The starting design is a nanobody modelled against a beta-lactamase from Arcobacteraceae. Every structure and binding outcome here comes from computation rather than measurement.

Target sequence: MKKIVLFFILVKSLYAENFNDVTKALEKDDYKNAYTILKSLENKQDKNVLFELARLYDYGCWVRQNISEAVKYYKKAAALGHVEAKYNLGIIYYLGEDNLKNSDGKITACNKYMDEKDDIKPSLAVLQADDKEALNWFLKANKEGHSEAKNSINLICDSKPEICKQK

Starting nanobody: QVQLQESGGGLVQAGGSLRLSCAASAAPWSVPGMGWYRQAPGKERAAAAAAHGGYTLSAADSVKGRFTISRDNAKNTVYLQMNSLKPEDTAVYYCAASRYGEGSERYWGQGTQVTVSS

Computed backbone of the complex, before any changes:
Amino acid sequence: MKKIVLFFILVKSLYAENFNDVTKALEKDDYKNAYTILKSLENKQDKNVLFELARLYDYGCWVRQNISEAVKYYKKAAALGHVEAKYNLGIIYYLGEDNLKNSDGKITACNKYMDEKDDIKPSLAVLQADDKEALNWFLKANKEGHSEAKNSINLICDSKPEICKQK
Amino acid sequence: QVQLQESGGGLVQAGGSLRLSCAASAAPWSVPGMGWYRQAPGKERAAAAAAHGGYTLSAADSVKGRFTISRDNAKNTVYLQMNSLKPEDTAVYYCAASRYGEGSERYWGQGTQVTVSS
């Protein structure tokens, strides 16, 4: 076997193993290990890595909930074609940051966090609800065949038909 | 694979209450987009009171303040408490979840019928 083919196989195996390690860590609720691996891969232009990292900041698992960081990583994943990232951005802009915290306190199983001194501090600018921005993200997700995006579009358009009309 | 099992549906008179349960066979936080959806006869499926990744998403103004989502981590179970039920709440209620790391595929329960009589 030529060295070039062996090197390519080894490199591909390392990427697959590392992403498998993220998945395995998440399935065991090992969010510390998942976060560590995801951060080491964050500059590799991988939409799945960016999406999962965004999810940790979104829900507050190992890292405390940080909606500005979640949006940053979701936007990067969406730019690379991640469909669920587009849908989740729609949800975030539909609800606004203040409406997200009540749900997290009752739904997540995340009860272990990094030291507060190591956390990324939340933005002072609280993300406000924005139905037009939400609609735009839901439309992008719907164009890619997201199974629930149409329902969210209908929810917005039934309540605010003026932002959905094209004359 | 994520398997979801709903229970707690049934027939109830207007003004009554029901609590729906959804038990997940996988750890729910490895499946973070859990929520409740409903489908009335002849309508598209819409979020009833979604806990979509820890969010609440109301499908209609009529469900605001009447539905509450909670979770028992020890049982991997998410609940939908429905109060002050109205005939228009009649629908099949679905638990849904999305899985990490395998695209955006959403897993659905079988559905549980809720019927609210006048």

Numbering runs sequentially along each chain, not by an antibody scheme. In CDR1, the binder's Trp29 rests on target Tyr31, and Pro32 on target Tyr59. In CDR2, His52 meets target Tyr87 and Asn88, Tyr55 meets target Asp58, Leu95 and Leu100, and Leu57 lies against target Ile91 and Tyr94. In CDR3, Tyr100 leans on target Arg55, and Arg106 on target Glu148.

Each swap changes the binder, and each variant is compared with the reference, the best design so far.

Q: Gly103 in CDR3 has no lasting hold on the target. So if I introduce G103P, does predicted binding go down?

A: No, it goes up, and this becomes the reference. Proline makes no lasting contact either, but binder Tyr55 and Ser58 gain contacts while Tyr100 leaves target Arg55. A stiffer loop may settle the nanobody differently.

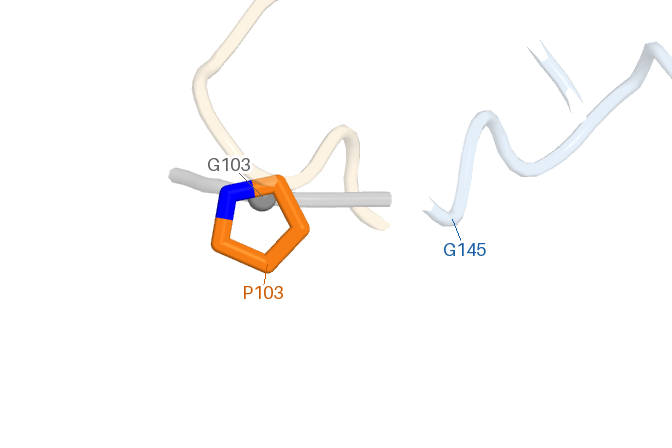
G103P near target Gly145, with the old side chain gray, the new one orange and target residues blue. Each close-up shows one of several predicted models, with close polar atoms joined by dashes; some don't hold up in repeat predictions, and the text doesn't count them.

Q: Gly54 in CDR2 hydrogen-bonds through its backbone to target Ser103. Does G54M make the modelled association less stable?

A: No, stability is about the same, and the reference stays. Methionine keeps that bond and reaches target Tyr59, Gly105 and Lys106, but contacts lost elsewhere may cancel the benefit.

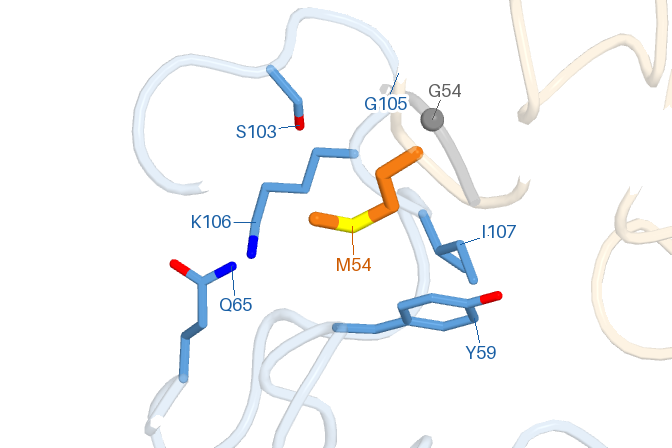
G54M among target Tyr59, Ser103, Gly105 and Lys106.

Q: Trp29 lies against target Leu26, Tyr31, Arg55, Leu56 and Tyr59, and hydrogen-bonds to Glu52 and Arg55. Claim: the W29N variant is a better predicted binder than the reference. Agree or disagree?

A: Disagree; it is predicted to bind far worse, with no reliable docking. Small, polar asparagine probably cannot fill this largely hydrophobic pocket.

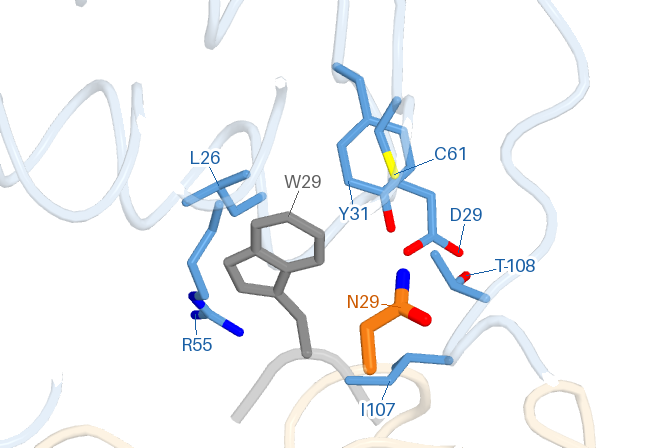
W29N overlaid on the reference pose, near target Leu26, Tyr31 and Arg55.

Q: Return to Gly54, with its backbone bond to target Ser103. Say we engineered G54P into the binder. Gain, loss, or no real change in predicted binding?

A: A large gain, and we carry it forward. Proline gives up that bond and nestles against target Tyr59 and Asn102. Since methionine also reached Tyr59 without helping, the likely benefit is a CDR2 backbone held in a suitable shape.

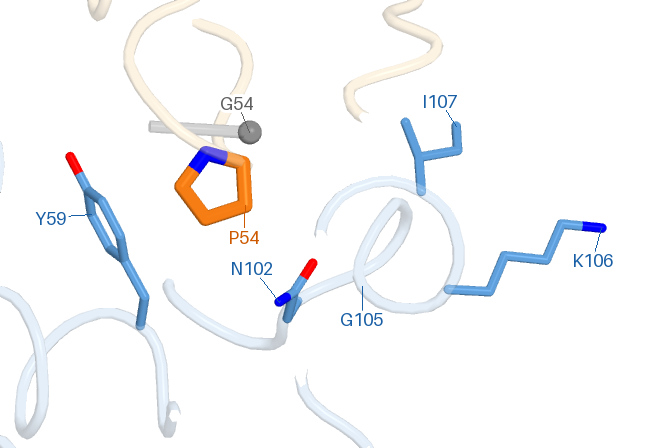
G54P beside target Tyr59 and Asn102.

Q: Ser104 in CDR3 hydrogen-bonds to the side chain and backbone of target Ser147. If I introduce S104G, does predicted binding go down?

A: Yes, it drops. Glycine only grazes target Gly145 and Ser147. Losing the hydroxyl probably loosens this stretch of the loop in its present setting.

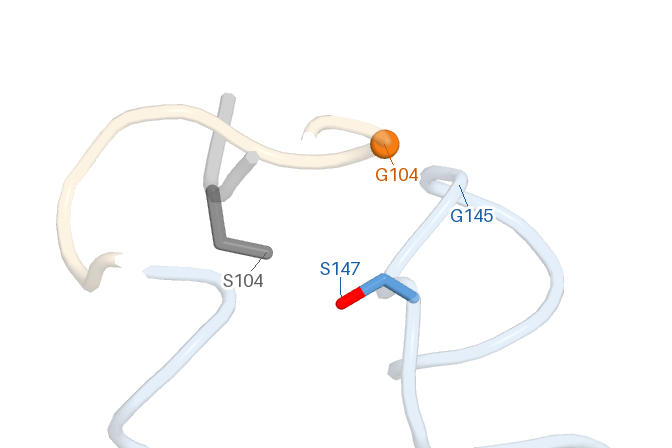
S104G near target Gly145 and Ser147.

Q: Thr56 in CDR2 just brushes target Leu95. Does T56P make the modelled association less stable?

A: No, stability is about the same, so we keep threonine. Proline brushes the same leucine, suggesting that neither side chain contributes much here.

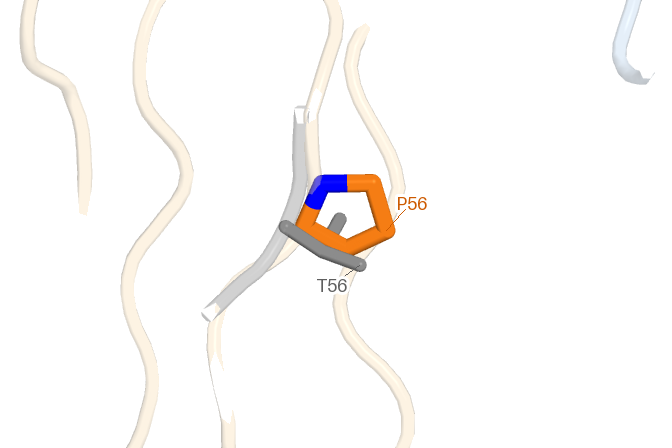
T56P, with no target residue close enough to draw.

Q: Gly53 skims target Tyr59, Leu57 covers target Ile91, Tyr94, Leu95 and Leu155, and Ser58 hydrogen-bonds to target Tyr94. Tyr100 engages target Asn48, Phe51, His82 and Glu84. Claim: combining G53L, L57R, S58W and Y100D improves predicted binding. Agree or disagree?

A: Disagree; the prediction is far worse, and no convincing complex emerges. Arginine on a hydrophobic patch and aspartate near target Glu84 are both plausible culprits, but we cannot separate the swaps.

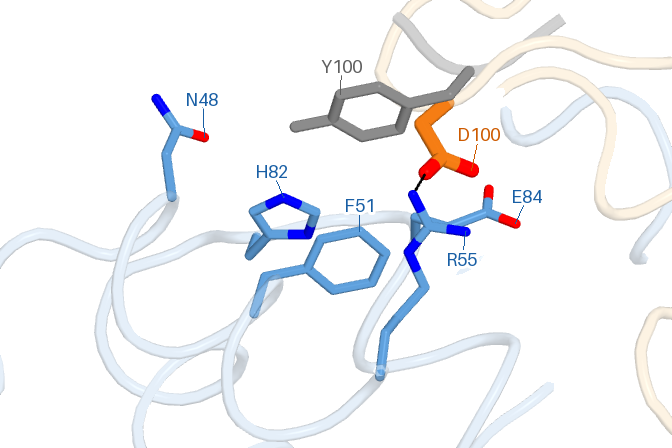
Y100D near target Asn48, Phe51, His82 and Glu84.

Q: Trp29 fills its pocket, Thr56 brushes target Leu95, Ser58 bonds to target Tyr94, and Ser98 meets target Ser147 and Glu148. Say we engineered W29Y, T56Q, S58M and S98K together. Predicted gain, loss, or no real change?

A: A large loss. Binder Tyr29 lacks the bond to target Glu52 and the contact with Leu56, and Met58 lets go of target Tyr94. Gln56 makes only glancing contacts, while Lys98 keeps serine's partners. The lost contacts may matter, but this variant cannot tell us which.

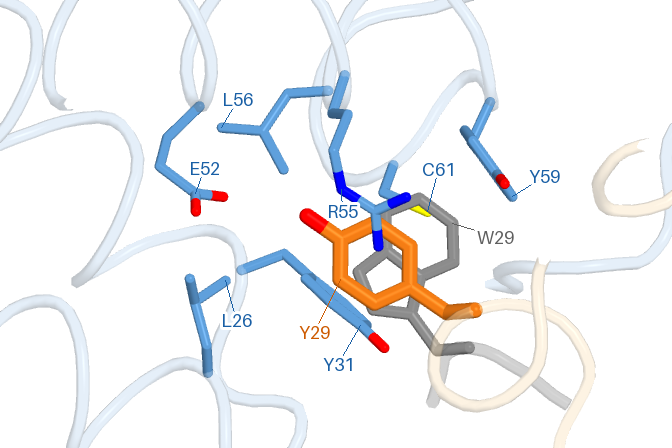
W29Y among target Tyr31, Glu52, Arg55 and Leu56.

Q: Pro54 sits against target Tyr59 and Asn102. So if I introduce P54Y, does predicted binding go down?

A: Yes, it drops. Tyrosine keeps target Tyr59 and reaches Ile107, Ala109 and Cys110, while binder Tyr37 loses its bond to target Glu148. As with methionine, extra reach seems to be worth less than proline's constraint.

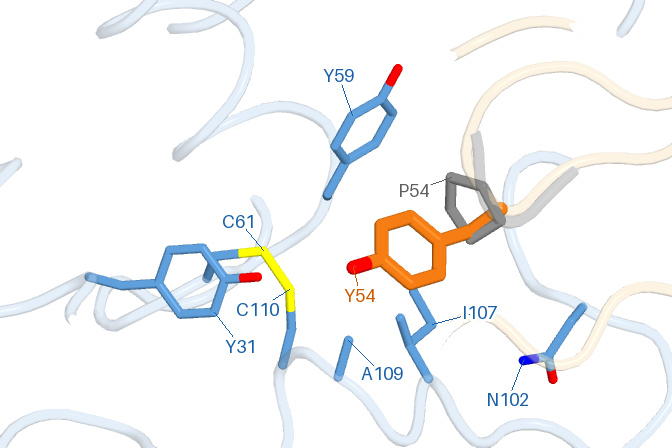
P54Y among target Tyr59, Ile107, Ala109 and Cys110.

Q: His52 touches target Tyr87 and Ile91 and bonds to Asn88, and Leu57 covers the patch around target Ile91. Glu102 forms a salt bridge with target Lys47, and Ser104 bonds to target Ser147. Do H52V, L57F, E102D and S104Q together make the modelled association less stable?

A: Yes, much less stable, with no dependable placement of the binder. Disturbing CDR2 and CDR3 together may be too much, though no single swap can be blamed.

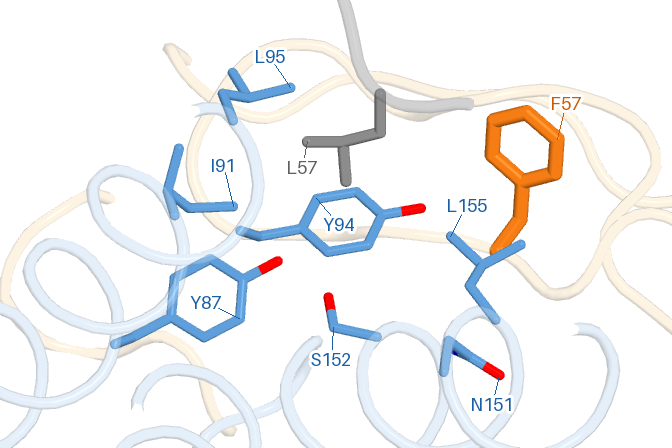
L57F overlaid on the reference pose, near target Ile91, Tyr94, Leu95 and Leu155.

Q: Arg106 lies along target Ser147, bonds to its backbone and forms a salt bridge with Glu148. Claim: R106G makes a better predicted binder. Agree or disagree?

A: Disagree; it is predicted to bind far worse. Glycine scarcely reaches target Ser147, and binder Ser98, Glu102 and Ser104 lose polar contacts too. Removing the whole side chain probably unsettles much of CDR3.

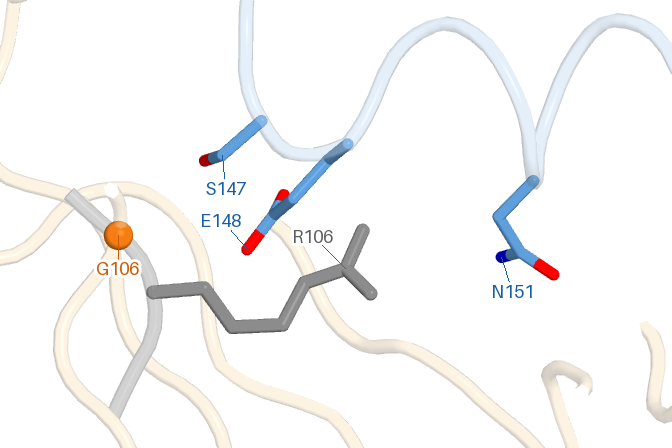
R106G near target Ser147 and Glu148.

Q: Ser58 bonds to target Tyr94, Glu102 pairs with target Lys47, and Ser98 and Arg106 both hold target Ser147 and Glu148. Say we engineered S58K, S98T, E102P and R106T. Predicted gain, loss, or no real change?

A: Loss. Thr98 bonds to target Glu148 and Thr106 to target Ser147, but the salt bridges vanish, Ser104 loses its bonds, and Lys58 makes only faint contact. Together, the swaps seem to leave a thinner polar network.

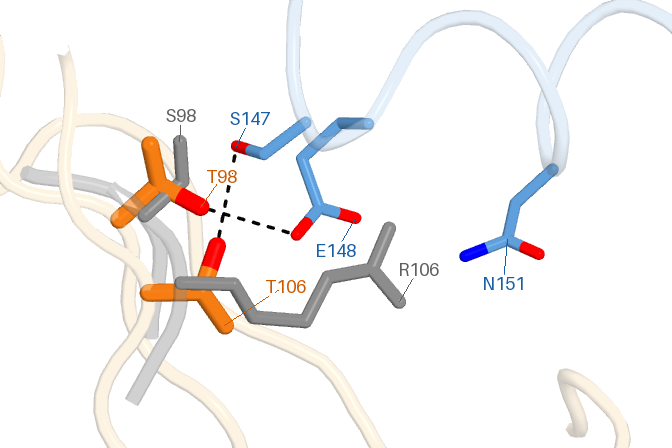
R106T and S98T near target Ser147, Glu148 and Asn151.

Q: Trp29 occupies its pocket, Pro54 rests on target Tyr59, and Ser58 bonds to target Tyr94. Tyr55 bonds to target Asp58 and Gln65 and lies against Tyr59, Leu95 and Leu100. If I introduce W29I, P54F, Y55S and S58I, does predicted binding go down?

A: Yes, it drops steeply, and the model finds no trustworthy arrangement. Removing both the Trp29 and Tyr55 rings is a likely cause, though the other swaps may contribute.

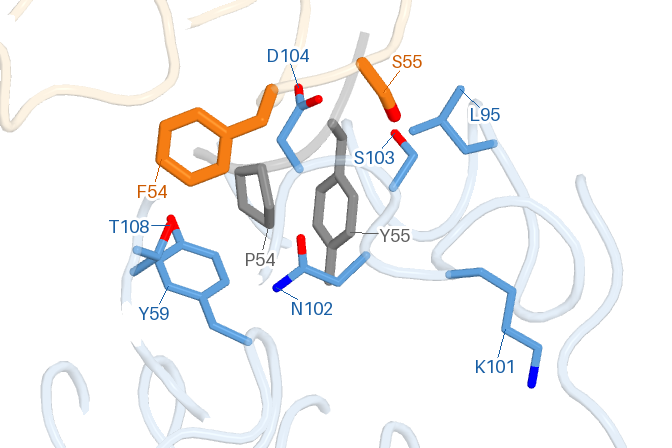
Y55S and P54F overlaid on the reference pose, near target Tyr59, Leu95 and Asn102.

Q: Trp29 bonds to target Glu52 from the pocket lined by Leu26, Tyr31, Arg55, Leu56, Tyr59 and Cys61. Does W29Y alone make the modelled association less stable?

A: Yes, much less stable. Tyrosine touches the same lining but loses the Glu52 bond, and binder Tyr55 slips off target Asp58 and Tyr59. The pocket appears to need tryptophan's larger ring and its NH donor. This swap could by itself explain the earlier loss with T56Q, S58M and S98K.

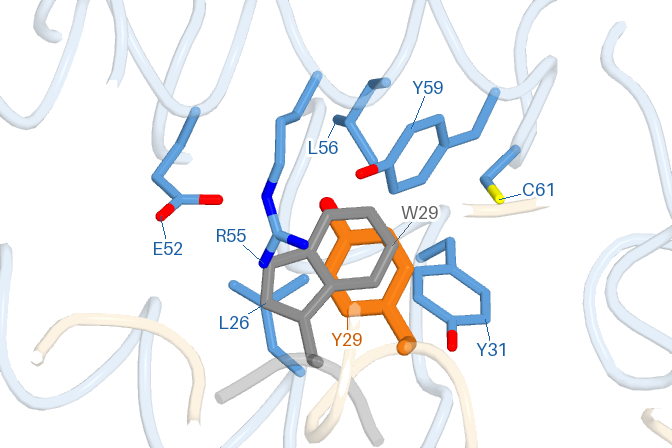
W29Y among target Leu26, Tyr31, Glu52 and Tyr59.

Q: Glu102 pairs with target Lys47, Pro103 skims target Gly145, Ser104 and Arg106 bond to target Ser147, and Arg106 also pairs with target Glu148. Claim: combining E102Q, P103G, S104G and R106L improves predicted binding. Agree or disagree?

A: Disagree; it is about equal, and the reference stays. These polar links disappear, but Leu106 still lies against target Ser147, and binder Trp29, His52 and Pro54 gain contacts. Those gains may compensate, although the contacts do not fully explain the result. Apparently the salt bridges are dispensable in some settings.

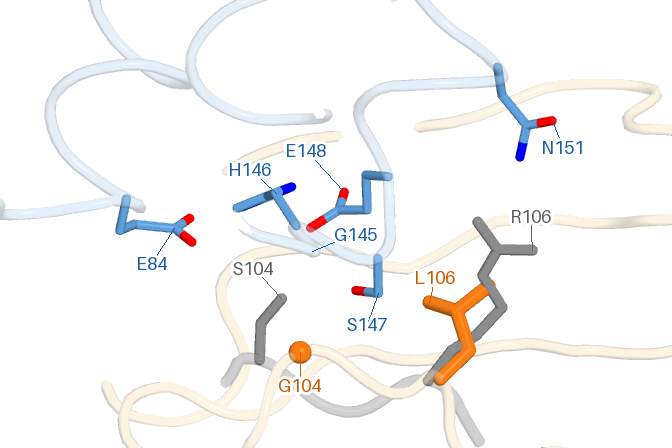
R106L and S104G near target Gly145, Ser147 and Glu148.

Q: Glu102 reaches across to target Lys47. Say we engineered only E102D. Predicted gain, loss, or no real change?

A: Loss. Aspartate keeps the charge but seems too short for the bridge, and binder Ser98 and Ser104 also lose contacts around target Ser147. Since the previous variant managed without the bridge, the wider disturbance of the loop may matter too.

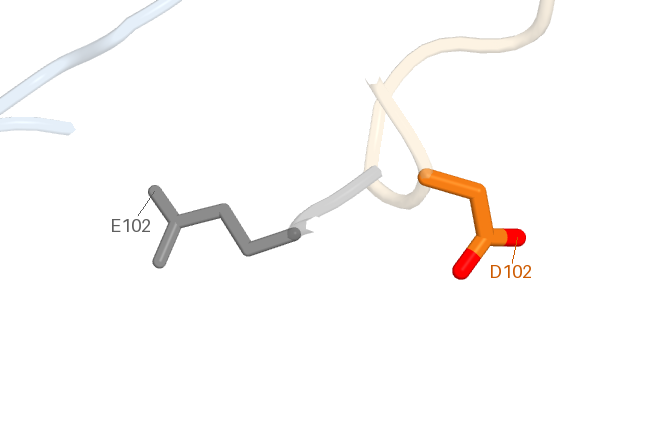
E102D, with no target residue close enough to draw.

Q: Thr56 brushes target Leu95, Ser58 bonds to target Tyr94, and Arg99 has no stable partner. Tyr100 bonds to target Asn48 and His82 and lies on Phe51 and Glu84. If I introduce T56P, S58G, R99S and Y100P, does predicted binding go down?

A: No, it goes up, and all four swaps enter the reference. Pro56 meets target Ser103, Pro100 keeps target Phe51 and Glu84, and Gly58 and Ser99 make no lasting contact. Several hydrogen bonds disappear and binder Asp61 nears the like-charged target Asp158, so better loop shape is a plausible explanation. T56P alone changed little, and no single swap can take the credit.

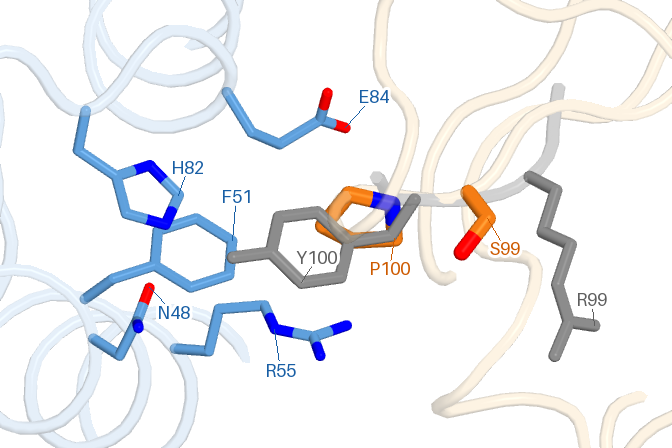
Y100P and R99S near target Asn48, Phe51, His82 and Glu84.

Q: In this reference, Trp29 still sits among target Leu26, Tyr31, Leu56 and Tyr59, bonded to Glu52 and Arg55. Does W29V make the modelled association less stable?

A: Yes, much less stable. Valine keeps no lasting contact with the target. It is hydrophobic, but probably too small to fill the pocket, and its side chain cannot donate a hydrogen bond.

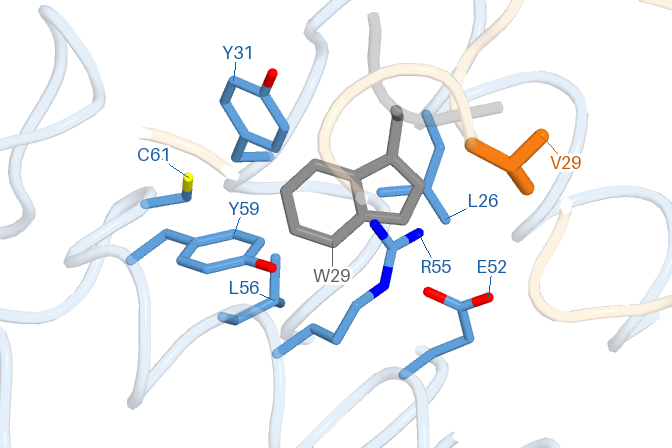
W29V among target Leu26, Tyr31, Glu52 and Tyr59.

The best design overall carries G54P, T56P, S58G, R99S, Y100P and G103P, and is predicted to bind far better than the start.

Final nanobody: QVQLQESGGGLVQAGGSLRLSCAASAAPWSVPGMGWYRQAPGKERAAAAAAHGPYPLGAADSVKGRFTISRDNAKNTVYLQMNSLKPEDTAVYYCAASSPGEPSERYWGQGTQVTVSS

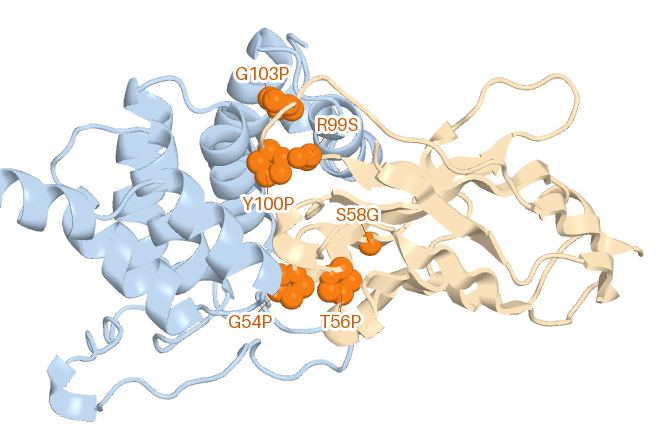
The final complex, with the target pale blue, the binder pale orange and changed side chains as orange spheres.

So what does this target want from a binder? The predictions favor tryptophan at position 29, filling the pocket around target Tyr31 and Tyr59 and bonding to Glu52. They favor proline at 54 and, less decisively, at 103, probably to shape the loops.

The best models also keep binder Tyr55 bonded to target Asp58 and Gln65, His52 against target Tyr87, and hydrophobic Leu57 on target Ile91, though none was swapped alone. Position 106 appears to need a side chain that reaches target Ser147, with arginine adding a bridge to Glu148.

The predictions argue against smaller residues at 29, even tyrosine, against trading Pro54 for bulk, and against trimming Glu102, Ser104 or Arg106 in isolation. Touching more of this target does not by itself improve predicted binding.